Side-chain replacements in a minibinder for a Pseudovibrio DUF2293 protein

The target is a DUF2293 domain-containing protein from Pseudovibrio.

Target sequence: MATKRQRDMATALATLLPHVPYADAQDIKEMANAHHLRHLPPAISLKLCALTHVRHNYTDYDTLMDEGMDRDAARYCVLPEMLDVLDQWGMLITEDELMTDKGQEPLAPNKSC

Starting binder sequence: SMLERVLEKSKAKLQEIKGEIAYNKRMAALGVDADYHAEQAAIYQRKEARRKEHIQGLEEILAQ

Predicted complex (target, then binder):
């Protein structure tokens, strides 16, 4: 049963990522509907989750991290690949916005779940 | 190093982008779907600028 938030998220997704493949769209929506993100407006949570999704699934970011690269360095290294994918999906975002996104991990330390 | 590997890959990608610019400009000059190829050339020129800045940033990190 679709809630108001789910309908708002579908609308926001179509606006933010008009050309995203269906499978990627479903993964991004599922991630954005997580309990810890429900306090955010749908467009904000979808944007954060789209960036996370592309970084982990369409770049070498995880490989670089597994090989021991510094997190900030790895995030910088994969920016052009992220922008290429996001441009294809129709997201309007600049490299400067990606580099200065304070919402990436502004919160309390990560805890293993 | 991993950064040197990333830098060389990024330089290779820059050469691919330059090739796309040249191709699209040539097609536009020949009148083959001229508006489409002119727009593609502009898109790749924007990608070229982004990639050049990214390469410069990598080189600055490696110089530290």
């Amino acid at each position: 049963m679709a809630t108001k938030r789910q309908r708002d998220m579908a609308t926001a997704l179509a606006t933010l990522l008009p050309h995203v493949p269906y499978a990627d769209a479903q993964d991004i929506k599922e991630m954005a509907n997580a309990h810890h993100l429900r306090h955010l407006p749908p467009a904000i949570s979808l944007k954060l989750c789209a960036l996370t999704h592309v970084r982990h699934n369409y770049t070498d970011y995880d490989t670089l991290m597994d090989e021991g690269m510094d997190r900030d360095a790895a995030r910088y290294c994969v920016l052009p690949e992220m922008l290429d994918v996001l441009d294809q999906w129709g997201m309007l975002i600049t490299e400067d916005e990606l580099m200065t996104d304070k919402g990436q991990e502004p919160l309390a330390p990560n805890k293993s779940c | 190093s991993m950064l040197e590997r990333v830098l060389e890959k990024s330089k290779a990608k820059l050469q691919e982008i330059k090739g796309e610019i040249a191709y699209n400009k040539r097609m536009a000059a020949l009148g083959v779907d001229a508006d489409y190829h002119a727009e593609q050339a502009a898109i790749y020129q924007r990608k070229e600028a982004r990639r050049k800045e990214h390469i410069q940033g990598l080189e600055e990190i490696l110089a530290q």

All structures and binding outcomes described here come from computational prediction and have not been measured.

The first variant, H54V+L58K, changes the second helix of the starting design, which is the current lead. Binder H54 lies against target Y76, C77 and P80 and hydrogen bonds with Y76, while L58 also touches Y76. The predicted result is a large loss in affinity. The model cannot place the variant reliably on the target. Losing a ring and adding a charge beside this mostly nonpolar patch could each be responsible.

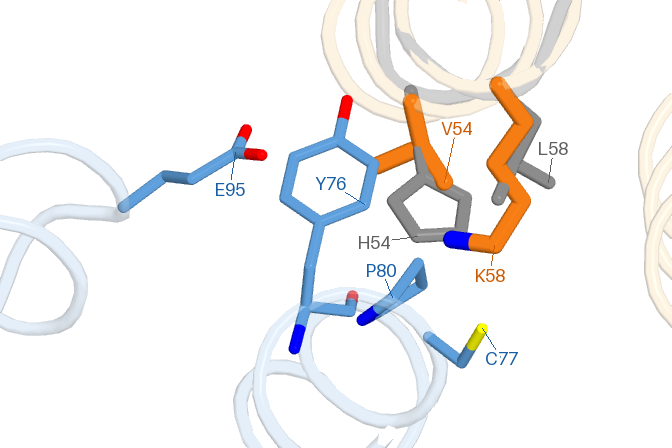
H54V+L58K laid onto the lead's pose near target Y76, C77, P80 and E95, with old side chains in gray, new ones in orange and target residues in blue. In every panel, a dashed line is a polar contact in that particular model; the discussion ignores those that don't recur across predictions.

L3I+R5I alters the first helix, where binder L3 rests against target M69 and R5 forms a salt bridge with target E67. The change seems to hurt predicted binding. I3 only grazes M69, and I5 makes no lasting contact. Weaker contact at this end of the helix may explain the loss, though the two replacements cannot be separated.

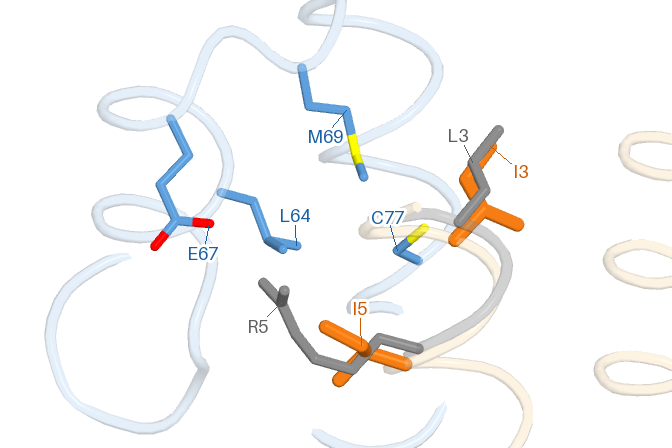
L3I+R5I with target L64, E67, M69 and C77.

R51A+H54W replaces the binder arginine that touches target P80 and pairs with E81, along with the histidine over target Y76, C77 and P80. This variant is predicted to associate far less readily than the current lead. No dependable bound arrangement emerges. Tryptophan may be too bulky for the site, or alanine may give up too much of the arginine's contact.

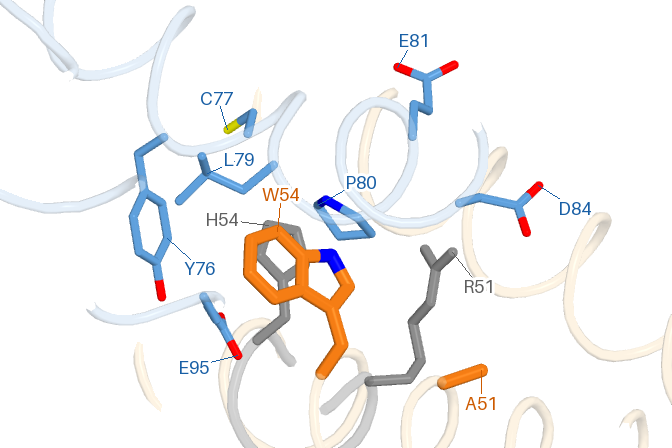
R51A+H54W with target Y76, C77, L79, P80, E81, D84 and E95.

H54I changes only the binder histidine that covers target Y76, C77 and P80 and hydrogen bonds with Y76. The model points to a large drop in affinity. Again it finds no convincing pose, so a single replacement here is enough to upset the predicted complex. Hydrophobicity alone is evidently insufficient, and a side chain that branches close to the backbone probably cannot cover this surface as a flat ring does.

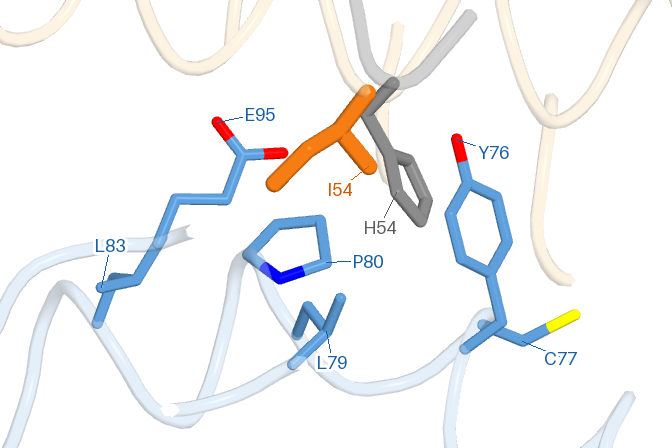
H54I with target Y76, C77, L79, P80, L83 and E95.

L3R+K9P replaces the binder leucine against target M69 and the lysine paired with target D60. The change seems to do little to predicted binding. Neither new residue keeps a contact. Binder R5 and L58 gain target L64 and C77, respectively, while R50 loses its salt bridge with target D87 and binder E53 is no longer close to target E95. These shifts may offset one another. Even so, tolerance of proline, which usually disrupts helices, suggests that the D60 pairing is dispensable.

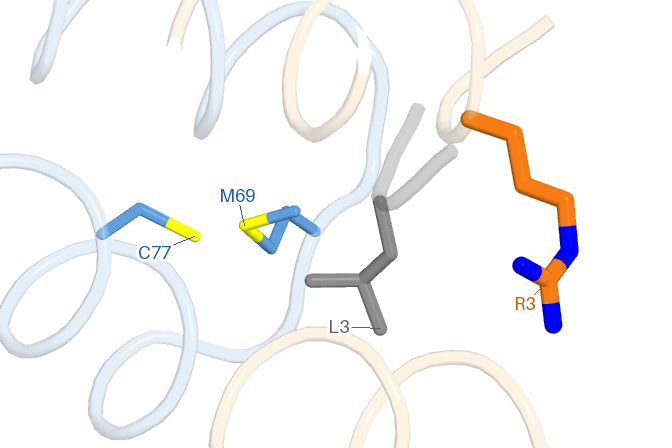
L3R with target M69 and C77.

E39R+E53S replaces two binder glutamates: E39 has no persistent target contact, and E53 sits near the like charge of target E95. The variant is predicted to associate more readily, and it becomes the current lead. R39 makes no stable contact in this model, and S53 brushes target Y76. Elsewhere, binder M2 reaches target L64 and R46 forms a salt bridge with target D87. Relief of the repulsion from E95 is a plausible cause, as is a more positive binder facing an acidic surface, but neither replacement is tested alone.

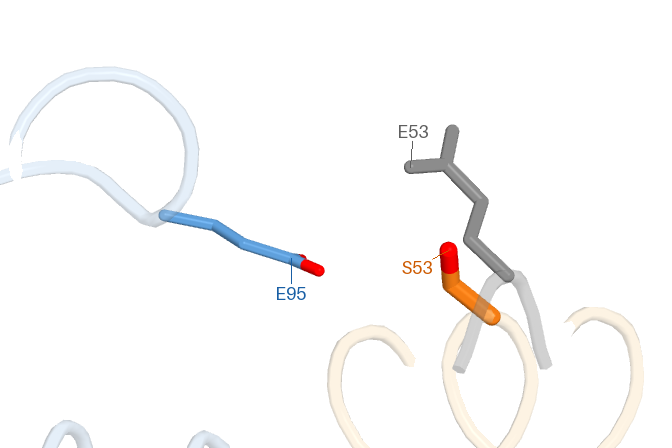
E53S with target E95.

D33N changes a binder loop residue that has no regular contact with the target. The expected result is no real difference in affinity. N33 also stays clear of the target, so this charge is probably too remote to matter.

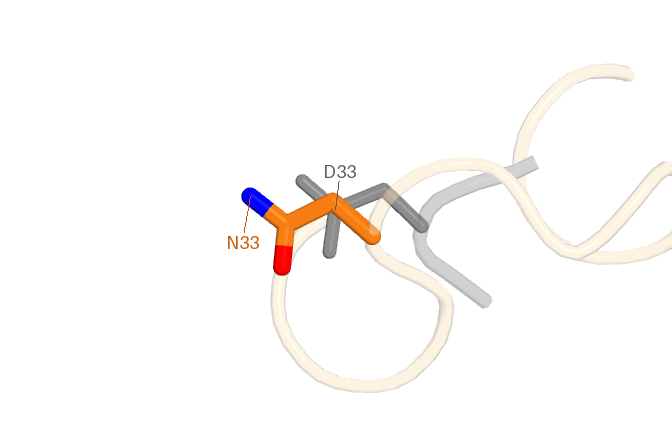
D33N, with no target residue near enough to be drawn.

K9L+K47E replaces the binder lysines that pair with target D60 and lie against target D84. The change seems to weaken the modelled binding. L9 loses the salt bridge, and E47 hydrogen bonds with target Q88 but brings a negative charge up to D84. Since an earlier variant tolerates loss of the D60 pairing, this repulsion is the likelier cause.

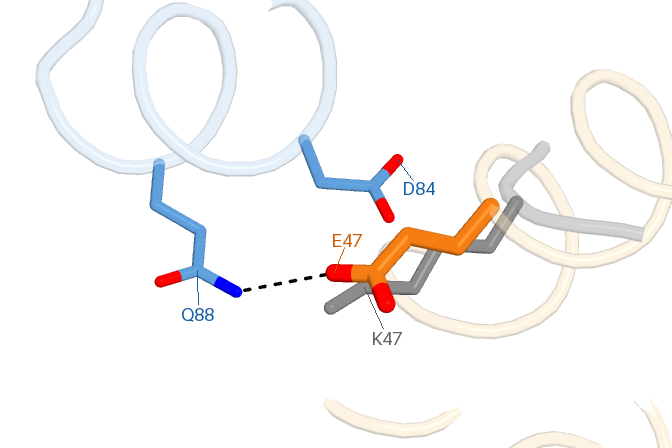
K47E with target D84 and Q88.

H54F replaces the binder histidine that contacts target Y76, C77 and P80 and hydrogen bonds with Y76. The variant is expected to associate more readily than the current lead and takes its place. F54 covers the same residues without hydrogen bonding. The gain comes even though binder R51 loses its salt bridge with target E81 and L58 loses contact with Y76. The patch appears to reward a flat, nonpolar ring more than a polar bond, which also fits the result with isoleucine.

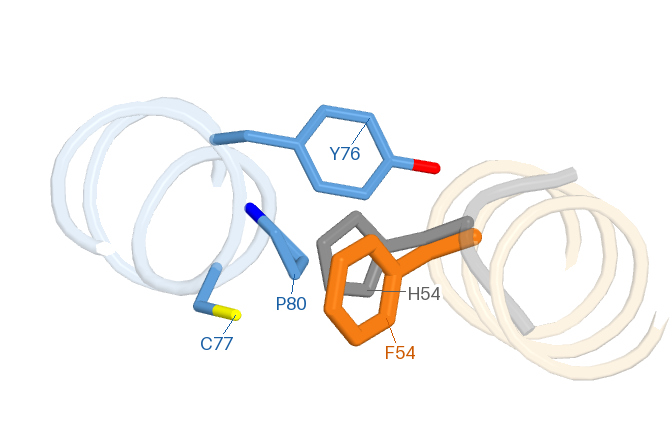
H54F with target Y76, C77 and P80.

R50H+F54I replaces that phenylalanine together with binder R50, which lies against target L83 and forms salt bridges with D84 and D87. A large loss in affinity is predicted. The model settles on no trustworthy pose. Isoleucine at position 54 has already had this effect alone, so the cost of the shorter, mostly neutral histidine at position 50 cannot be judged.

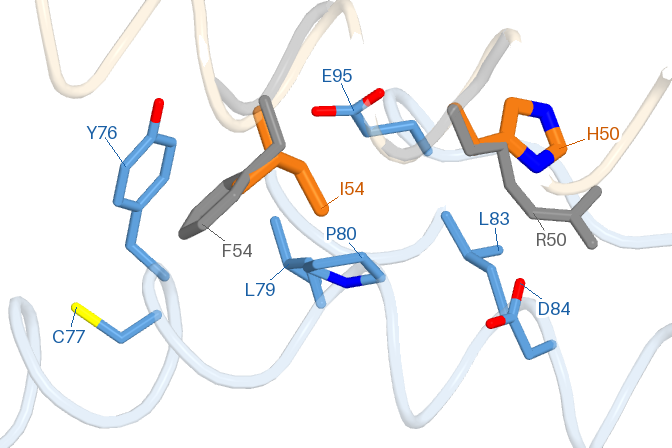
R50H+F54I laid onto the lead's pose, with target Y76, C77, L79, P80, L83, D84 and E95.

R5Q changes the binder arginine paired with target E67. The replacement seems to leave predicted binding about the same. Q5 forms no lasting contact, which suggests that the salt bridge contributes little, as is common for charge pairs exposed to water.

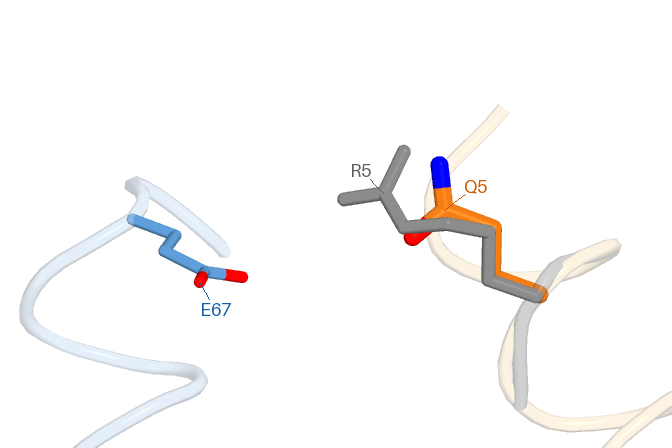
R5Q with target E67.

R50I+F54V replaces the binder arginine at target L83, D84 and D87 and the ring over target Y76, C77 and P80. The variant is predicted to associate far less readily than the current lead. The binder shifts, placing I50 against target P80, L83, E95 and M99, and V54 against Y76, L79 and P80. Binder V6 and R46 find new partners, but M2 leaves target L64, and the salt bridges of R5 and K9 disappear. The new contacts apparently cannot make up for losing both the ring and the arginine's charge pairing.

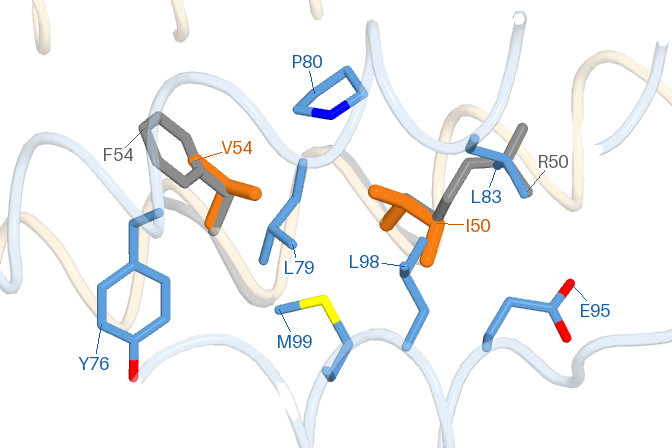
R50I+F54V with the old binder laid onto the new pose, showing target Y76, L79, P80, L83, E95, L98 and M99.

R5H+R46N replaces the binder arginines paired with target E67 and D87, respectively. The computed outcome is a large loss in affinity. Neither new residue holds a target contact, and binder I61 leaves target Y76, although R51 regains target E81. Given the tolerance of R5Q, the missing salt bridge to D87 is the more obvious suspect.

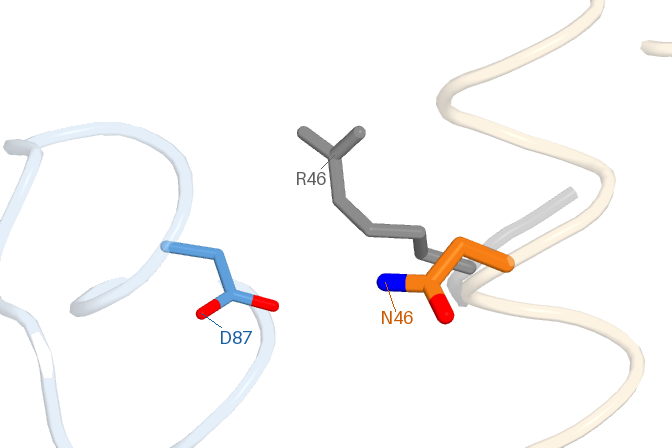
R46N with target D87.

M2H+F54H replaces binder M2, which lies against target L64, E67 and M69, and returns the ring over target Y76, C77 and P80 to histidine. The change seems to hurt predicted binding badly. H2 keeps E67 and M69 but loses L64. H54 again hydrogen bonds to the Y76 backbone, and the contacts of binder R51 with target E81 and binder L58 with Y76 return. Undoing H54F probably accounts for part of the loss, and a polar residue in place of methionine may add to it.

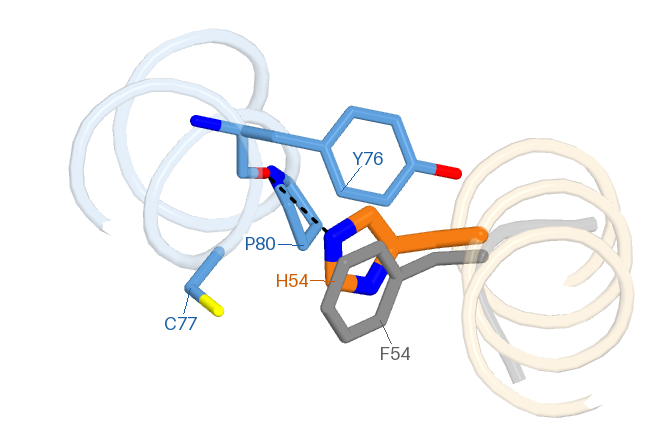
F54H with target Y76, C77 and P80.

R46N alone replaces the binder arginine paired with target D87. This variant is modelled as associating less readily than the current lead. The short, neutral N46 does not engage the target, and a renewed salt bridge between binder R51 and target E81 does not compensate. The result supports a useful role for the D87 pairing. The loss is smaller than with R5H+R46N, so histidine at position 5 may carry a cost that glutamine does not.

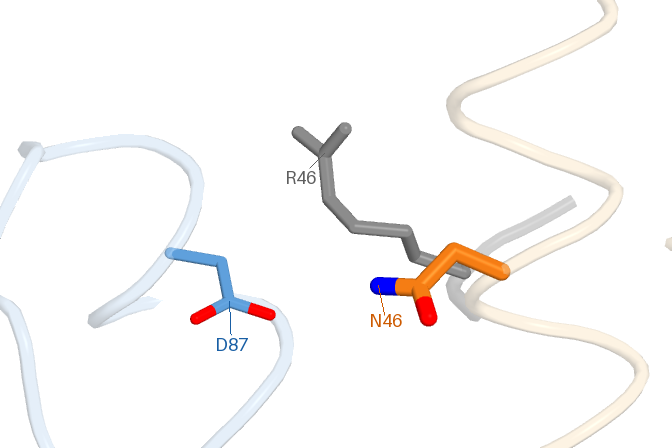
R46N with target D87.

A12V+K47A changes binder A12, which has no consistent target contact, and K47, which rests against target D84. The prediction is a gain in affinity, and the variant becomes the current lead. V12 remains off the interface, and A47 only skims D84. Binder R39 now lies against target H19 and hydrogen bonds to it, and I43 meets target D87, while I61 loses target Y76. A smaller residue at position 47 may let this part of the helix settle closer, although an indirect effect of V12 cannot be excluded.

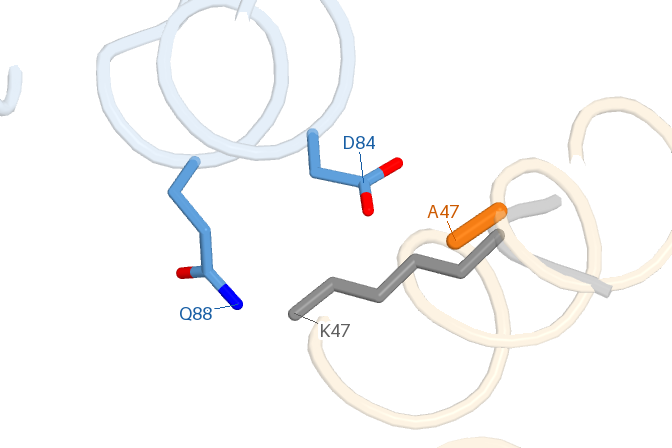
K47A with target D84 and Q88.

I43N+R51F replaces binder I43, which touches target D87 and Q88, and R51, which now touches target P80 and pairs with D84. The change seems to be very damaging to predicted binding. The model gives no reliable placement for the binder. The variant removes both a nonpolar contact and a charge partner along the same acidic target helix, and either loss could matter.

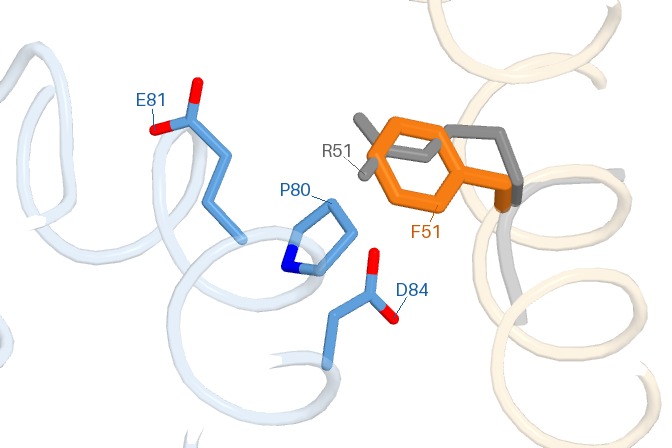
R51F laid onto the lead's pose, with target P80, E81 and D84.

R39T+R51V replaces the binder arginine that hydrogen bonds to target H19 and the Q88 backbone, together with the arginine at target P80 and D84. The variant is predicted to associate far less readily than the current lead. T39 has no firm contact, and V51 hardly reaches P80. Binder I43 also loses target D87, and R50 loses its salt bridge with D84. Short, neutral side chains probably cannot span the distances that the arginines cover.

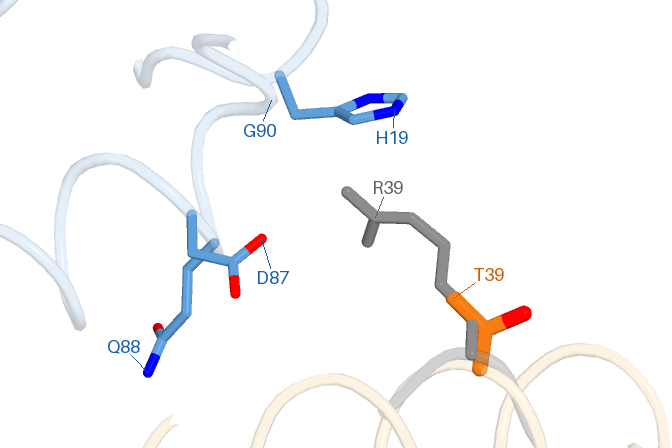
R39T with target H19, D87, Q88 and G90.

The best design overall carries A12V+E39R+K47A+E53S+H54F. It has a confidently modelled interface and is predicted to bind far better than the starting design.

Final binder sequence: SMLERVLEKSKVKLQEIKGEIAYNKRMAALGVDADYHARQAAIYQRAEARRKSFIQGLEEILAQ

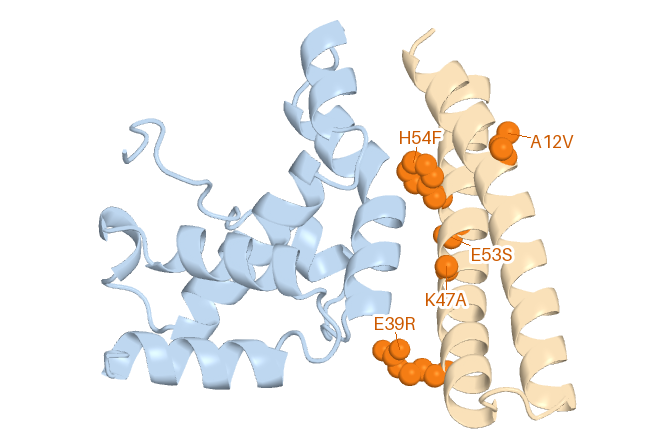
The final complex, with the target in pale blue, the binder in pale orange and side chains that differ from the start as orange spheres.

For this target, the predictions favor a flat ring of moderate size at binder position 54, over target Y76, C77 and P80, with phenylalanine ahead of histidine. They also favor long, positive side chains along the acidic target helix: binder R46 at D87, R50 at D84 and D87, and R51 at P80 and D84. Only R46 is tested alone, but every variant replacing R50 or R51 fares much worse. Binder R39, reaching target H19 and Q88, and nonpolar I43, against D87 and Q88, extend the interface, and M2 covers target L64 and M69. These too appear worth keeping, on evidence from paired replacements. The salt bridges of binder R5 and K9 seem less important.

The predictions disfavor isoleucine and valine at position 54, and possibly tryptophan, as well as neutral replacements for the interface arginines of the second helix. They also argue against acidic residues at binder positions 47 and 53, near target D84 and E95, where the best design has small, uncharged side chains.